Q: What is the target, and where does the binder sit on it?

A: The target is the chaperone NapD from Azospirillaceae. The site lies mostly on its β-strands and combines hydrophobic side chains with several glutamates. A helical, 64-residue minibinder rests against it. Every structure and outcome described here is computed, and none is measured.

Q: The target sequence is: MTAPPTRPDTAAGELHIASLLVQVRPDREAAVRTALAAMPGTEIALQERAKMVVTLEGPDEGWIAGRMSDIQHLDGVLAALLVFHHAGPAEAGAI

The starting binder is: SRYIKMLLKILAAGIKEMDGNFEEDFKEIIKKAAKSPKEEEELLKVFEEHKEKFEEFYKKVKNN

Here is the predicted structure of the unmutated complex.
Amino acid sequence: MTAPPTRPDTAAGELHIASLLVQVRPDREAAVRTALAAMPGTEIALQERAKMVVTLEGPDEGWIAGRMSDIQHLDGVLAALLVFHHAGPAEAGAI
Amino acid sequence: SRYIKMLLKILAAGIKEMDGNFEEDFKEIIKKAAKSPKEEEELLKVFEEHKEKFEEFYKKVKNN
Repeated sequence: MTAPPTRPDTAAGELHIASLLVQVRPDREAAVRTALAAMPGTEIALQERAKMVVTLEGPDEGWIAGRMSDIQHLDGVLAALLVFHHAGPAEAGAI
Repeated sequence: SRYIKMLLKILAAGIKEMDGNFEEDFKEIIKKAAKSPKEEEELLKVFEEHKEKFEEFYKKVKNN
């Protein structure tokens, strides 16, 4: 007889943090910035002209990959390079 | 994970001020950003656990 597995709780999942180095066409900086700001789990941590460091926070690798794809397909984005990725336990108090 | 996100934000915000040794400079910025000795201890601990990842991030961002 095993412990009750039906407490799949909820908060037992992982949290993935990633950062992208995003290069943007100079004439699209404002538009890309606006689009990124509208994306949940997405923050611009640093911008230097047409280069942006964008941080992603999501529940799994697939979510991270999907958001990377969304960013890569934004009009004016020339490249989005993954420069950091960490997966760890979601913190109980942080929900 | 919360400390990971905090460290990334701290590093991104301070990267332009970092001209010398990565580890020494980043530790100094962490100490200035921490709001308590306990937070500082936790941030430094997590940084040490993932130091190579943070240094690779720094290098990729700094060199572009």

How do they meet?

A: The binder's Ile4 and Leu8 in helix 1, and Lys53, Phe54 and Phe57 in helix 3, gather around target Phe84. Lysines along helix 1 pair with target glutamates, and both ends of the binder also touch the target.

Q: The starting design is the baseline until a step improves on it. What does Lys9Val/Phe54Glu do?

A: It is predicted to be severely damaging. In the baseline, Lys9 forms a salt bridge with target Glu43 and Phe54 rests against target Phe84. The variant cannot be placed reliably, so its contacts are unknown. Removing a charge pair and putting a carboxylate beside an aromatic ring could both contribute.

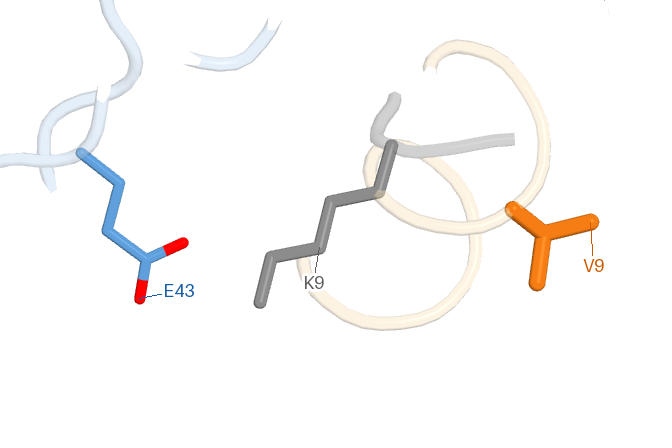
Lys9Val is laid onto the earlier design's pose near target Glu43, with the old side chain gray, the new one orange and the target blue. The close-ups each come from a single predicted structure, whose polar contacts are dashed; only those that persist from model to model count as bonds in the text.

Q: How does Ser1Asn/Ala12Gly fare?

A: It underperforms badly in silico. At the N-terminus, Asn1 still meets target Leu15 but loses serine's hydrogen bonds to target Pro89 and Glu91. In helix 1, Gly12 gives up alanine's contact with target Ala45 and only grazes target Leu46. Glycine may also loosen the helix. Binder His50 settles against target His86, apparently without compensating.

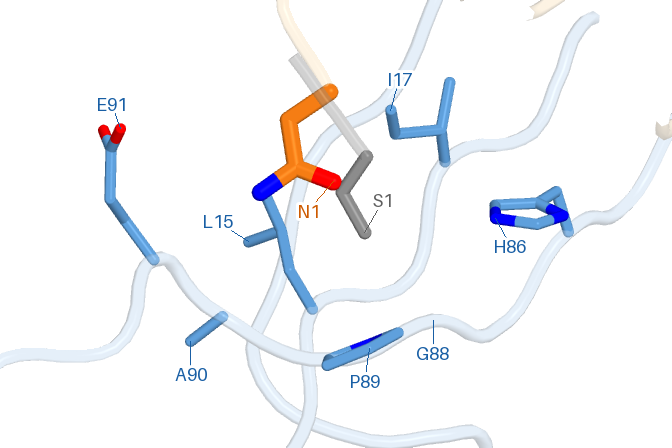
Ser1Asn is shown with target residues including Leu15, Pro89 and Glu91.

Q: What about His50Arg/Asn64Phe?

A: This pair is predicted to be advantageous and becomes the baseline. Arg50 in helix 3 leans on target His86, which histidine only brushed. At the C-terminus, Phe64 keeps asparagine's contacts with target Leu21 and Lys51, including a backbone hydrogen bond to the latter. A ring plausibly suits leucine and the lysine's hydrocarbon stem better than an amide does, though this step alone cannot divide the credit.

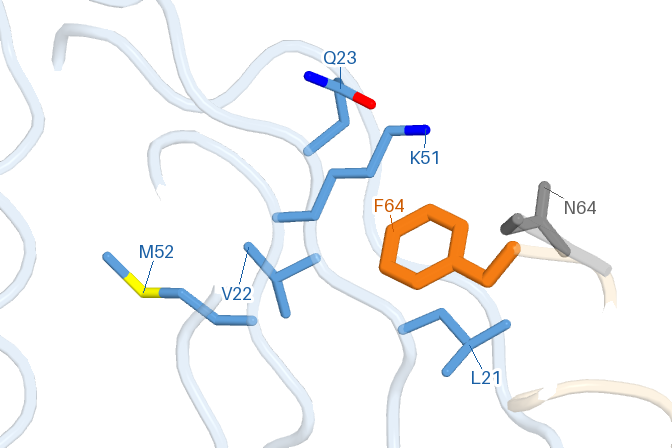
Asn64Phe appears beside target Leu21, Gln23 and Lys51.

Q: And Leu8Ile/Tyr58Phe?

A: The result is superior by the score, so both substitutions carry forward. Ile8 touches target Phe84 as leucine did, while position 58 in helix 3 makes no consistent target contact with either ring. Binder Phe57 loses its contact with target Val53. These contacts do not explain the gain.

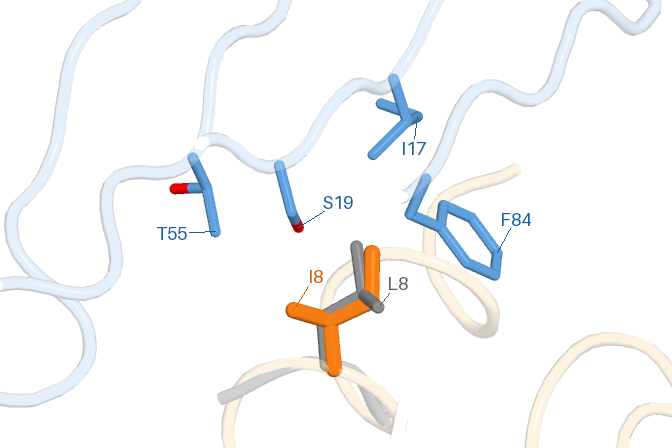
Leu8Ile is shown among target Ile17, Ser19, Thr55 and Phe84.

Q: What happens with Phe64Asn, which restores the starting residue?

A: It is predicted to diminish binding sharply. Asn64 retains the contact with target Leu21 and the backbone hydrogen bond to target Lys51, but no longer packs against that lysine. Binder Phe57 regains target Val53. Because this substitution comes alone, it shows that Phe64 matters in this design, probably through its broad nonpolar surface.

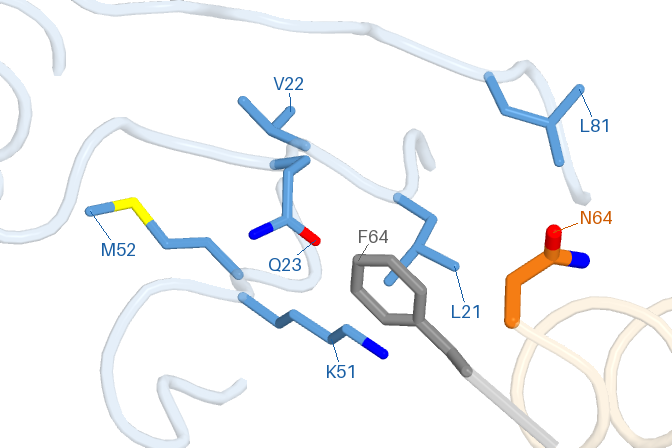
Phe64Asn is drawn with target Leu21, Lys51 and their neighbors.

Q: What does Phe57Tyr do?

A: It is predicted to boost binding and joins the baseline. This helix 3 ring still lies against target Ser19, Val83 and Phe84, and its new hydroxyl hydrogen-bonds to Ser19. Adding a polar partner while preserving the packing is a likely reason for the gain. Other contacts shift too: binder Ile8 reaches target Ile17, binder Ala12 moves from target Ala45 to Val53, and binder Val61 leaves that valine.

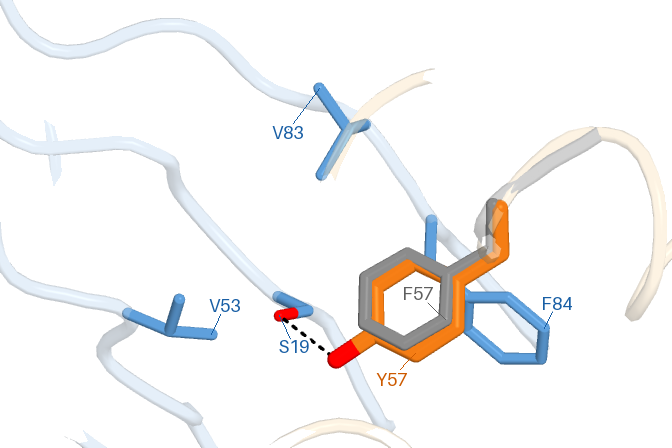
Phe57Tyr faces target Ser19, Val53, Val83 and Phe84.

Q: How does Ile8Phe/Lys53Thr compare?

A: It is far inferior by the score. The baseline's Ile8 spans target Ile17, Thr55 and Phe84, whereas Phe8 keeps only Phe84. Thr53 also stays on Phe84, but lacks lysine's hydrogen bond to the backbone of target His85. Binder Phe54 loses target Phe84, and binder Ala12 slips from target Val53 back to Ala45. The larger ring at position 8 may disturb the fit of both helices.

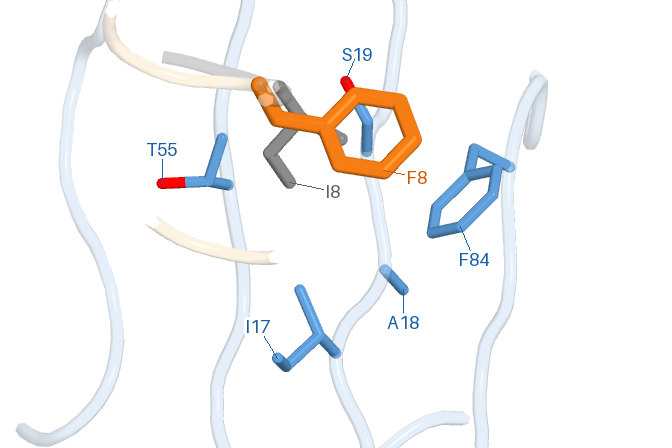
Ile8Phe is shown against target Ile17, Thr55 and Phe84.

Q: What comes of Ile8Leu/Phe64Gln?

A: It is predicted to destabilize the complex greatly. Leu8 holds target Phe84 but loses Ile17 and Thr55, suggesting that side-chain branching matters here. Gln64 behaves like asparagine, keeping target Leu21 and the backbone hydrogen bond while losing the packing against target Lys51. The salt bridge from binder Lys5 to target Glu43 also disappears. Either substitution could be responsible.

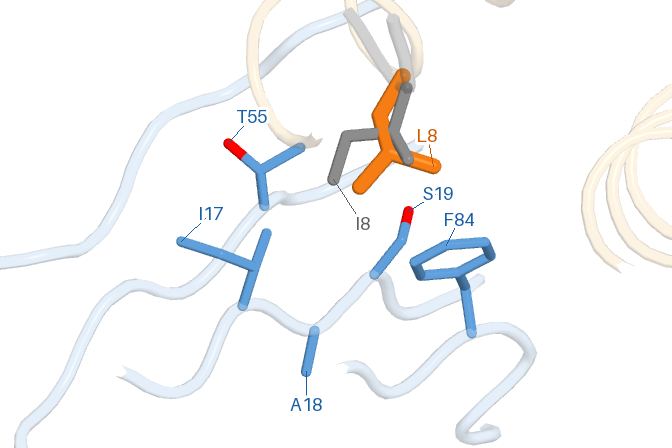
Ile8Leu appears with target Ile17, Thr55 and Phe84.

Q: And Lys16Arg/Arg50Ser?

A: The pair is predicted to be tolerated, with no clear gain, so the baseline stays. Arg16 in helix 1 preserves lysine's salt bridge with target Glu48. Ser50 has no lasting target contact, but by now Arg50 only skims target His86. Binder Lys5 again loses target Glu43, so that bridge seems dispensable.

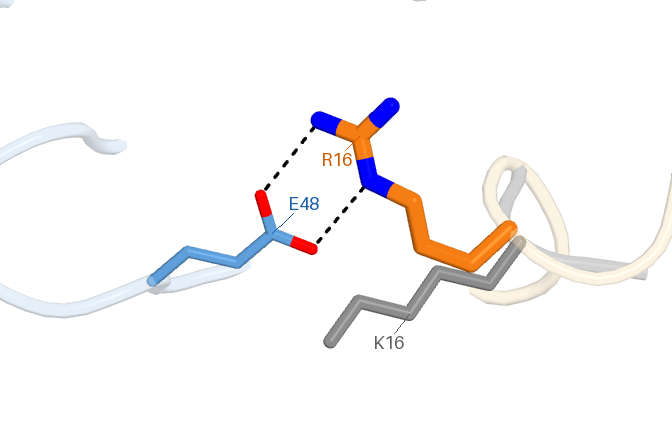
Lys16Arg is drawn beside target Glu48.

Q: What does Lys53Ile do on its own?

A: It performs about like the baseline in silico and is not kept. Ile53 maintains the contact with target Phe84, while the hydrogen bond to target His85 and the bridge from binder Lys5 to target Glu43 both vanish. Lysine's nonpolar stem may therefore matter more at position 53 than its charged tip.

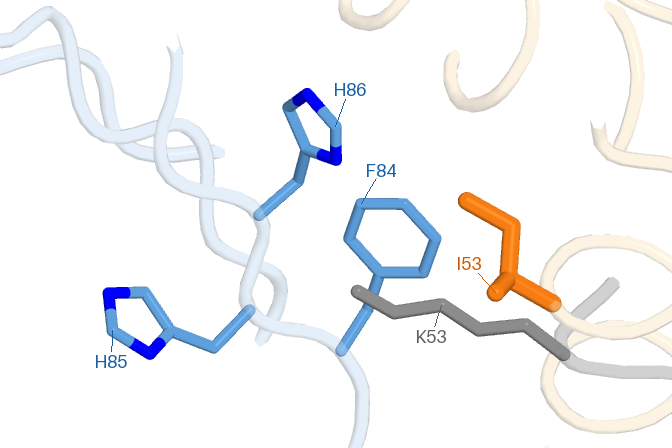
Lys53Ile is shown alongside target Phe84, His85 and His86.

Q: How about Arg2Phe/Lys16His?

A: Predicted binding is essentially unchanged, and neither substitution is adopted. Arg2, early in helix 1, only brushes target Glu91, and Phe2 finds no regular partner. His16 replaces the salt bridge to target Glu48 with a hydrogen bond and packing, which appear to serve about as well.

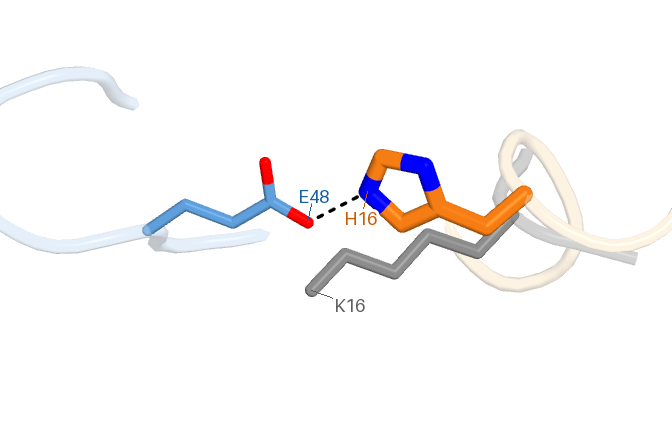
Lys16His appears next to target Glu48.

Q: What if the step is Lys16His/Phe64Leu?

A: That combination is predicted to be highly damaging. His16 engages target Glu48 as it did in the tolerated step, which points to Leu64 as the likelier cause. Leucine touches target Leu21 and Lys51 and even reaches Leu46, but the backbone hydrogen bond to Lys51 is gone. Of the residues tried in these later designs, only phenylalanine keeps both that bond and the packing against the lysine.

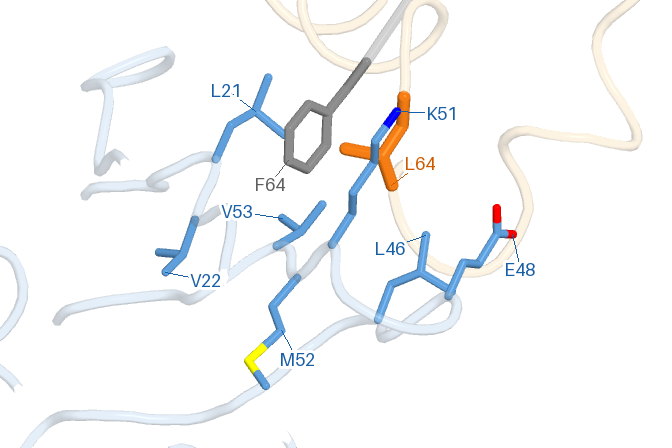
Phe64Leu is shown among target Leu21, Leu46 and Lys51.

Q: What is the outcome of Ala13Pro/Lys53Glu?

A: It underperforms by a wide margin in silico. Position 13 lies at the fringe of the interface, near target Ala45, with either residue, but proline lacks an amide hydrogen and may distort helix 1. Glu53 loses the hydrogen bond to target His85 and, unlike isoleucine, scarcely reaches target Phe84. Binder Ile4 also loses target Ile17. New hydrogen bonds from binder Ser1 and Arg50 to target His86, and packing of binder Lys16 against target Glu48, do not make up the difference.

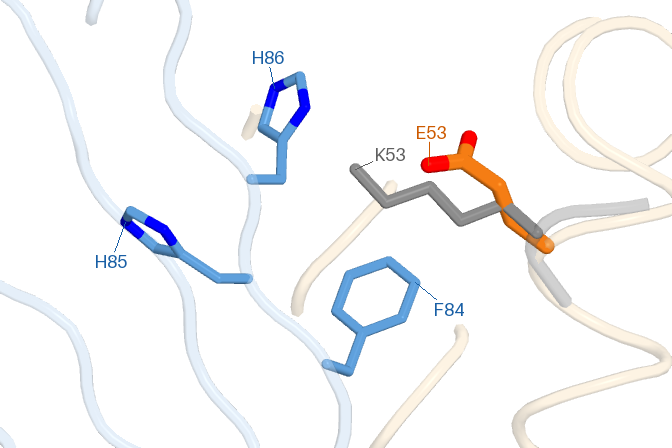
Lys53Glu is drawn with target Phe84, His85 and His86.

Q: Where does Ser1His/Ile4His land?

A: It is inferior by the score. His1 trades serine's contacts with target Leu15 and Pro89 for packing and a hydrogen bond with target Glu91. His4 keeps target His86 but loses Ile17 and Phe84, while binder Lys16 gains packing against target Glu48. A polar ring is plausibly a poor replacement for isoleucine on this hydrophobic patch, although the effects of the substitutions cannot be separated.

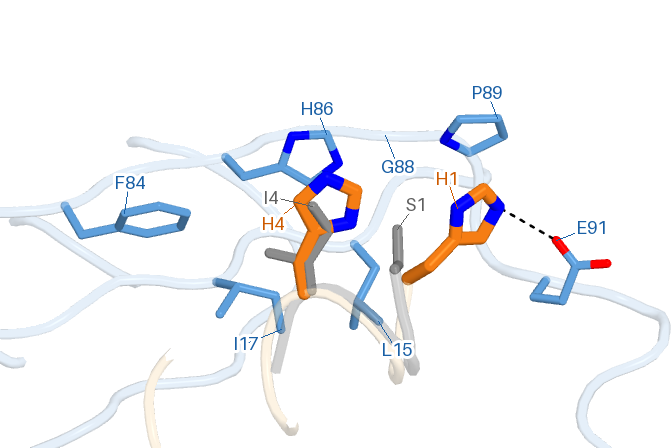
Ser1His/Ile4His is shown with target Leu15, Ile17, Phe84, His86 and Glu91.

Q: And Ile4Leu/Ile8Ala?

A: This step is predicted to diminish binding greatly. Leu4 retains only target His86, and the small Ala8 only target Phe84, so neither covers target Ile17 any longer. Binder Lys9 picks up target Thr55, and binder Arg50 and Lys53 engage target His86, but these additions seem unable to replace the lost hydrophobic packing.

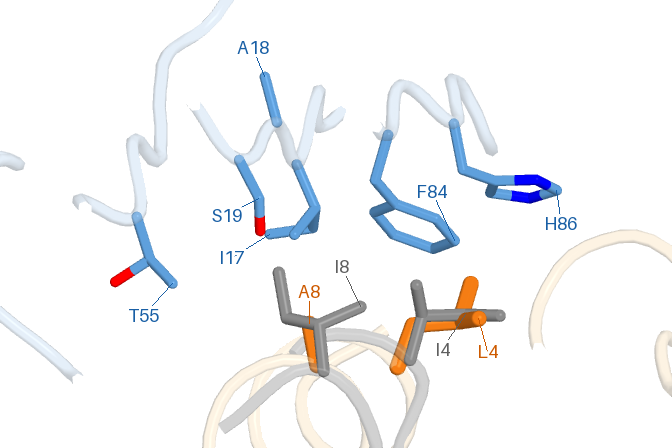
Ile4Leu/Ile8Ala appears against target Ile17, Thr55, Phe84 and His86.

Q: What does Arg2Lys do?

A: It is predicted to be neutral, leaving the baseline in place. Lys2 makes a backbone hydrogen bond to target Glu91, which arginine only grazed. The charge is conserved, and this contact with a target loop seems to add little.

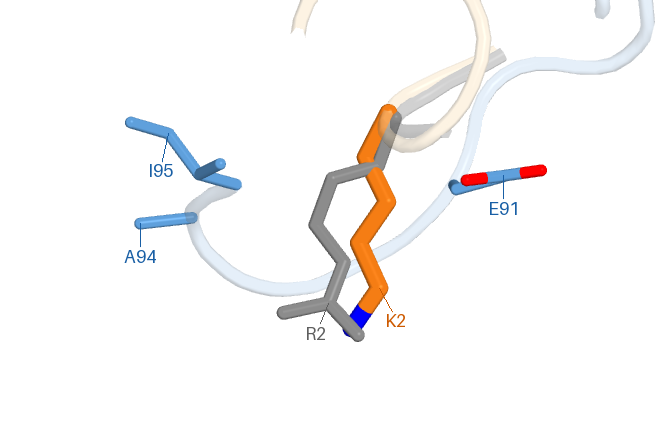
Arg2Lys is shown near target Glu91, Ala94 and Ile95.

Q: Which design is best overall?

A: The one carrying Leu8Ile/His50Arg/Phe57Tyr/Tyr58Phe/Asn64Phe. It far outperforms the starting binder in silico, and its interface is predicted with confidence. Its sequence is: SRYIKMLIKILAAGIKEMDGNFEEDFKEIIKKAAKSPKEEEELLKVFEERKEKFEEYFKKVKNF

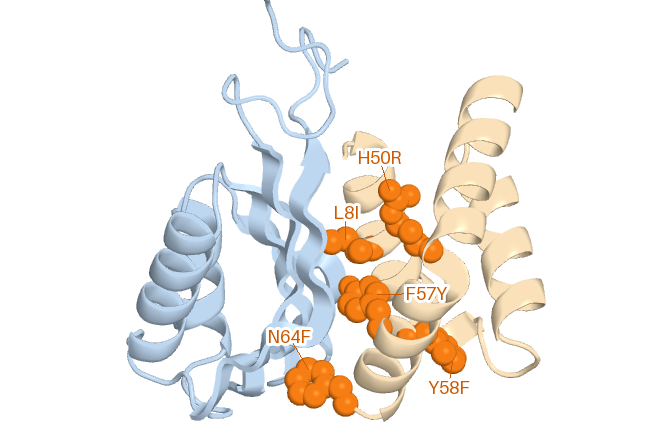
The final complex shows the target in pale blue and the binder in pale orange, with side chains that differ from the start as orange spheres.

Q: What does this target want from a binder?

A: The predictions favor closely fitted hydrophobic cover over target Ile17 and Phe84. Isoleucines at binder positions 4 and 8 supply it, with Phe54 also on Phe84, although the evidence for these comes from paired substitutions. Single substitutions give clearer support to binder Tyr57, which both packs against and hydrogen-bonds to target Ser19, and to binder Phe64, which lies against target Leu21 and Lys51 while keeping its backbone hydrogen bond.

The edges allow more freedom. Binder position 16 accepts lysine, arginine or histidine opposite target Glu48, position 53 accepts lysine or isoleucine against target Phe84, and positions 2 and 50 tolerate quite different side chains. Binder Ser1 and Lys9 are sensible to keep, though neither is tested alone.

The predictions disfavor an amide or leucine at position 64, and designs that reshape the isoleucines, put glutamate beside target Phe84, or bring glycine or proline into the middle of helix 1.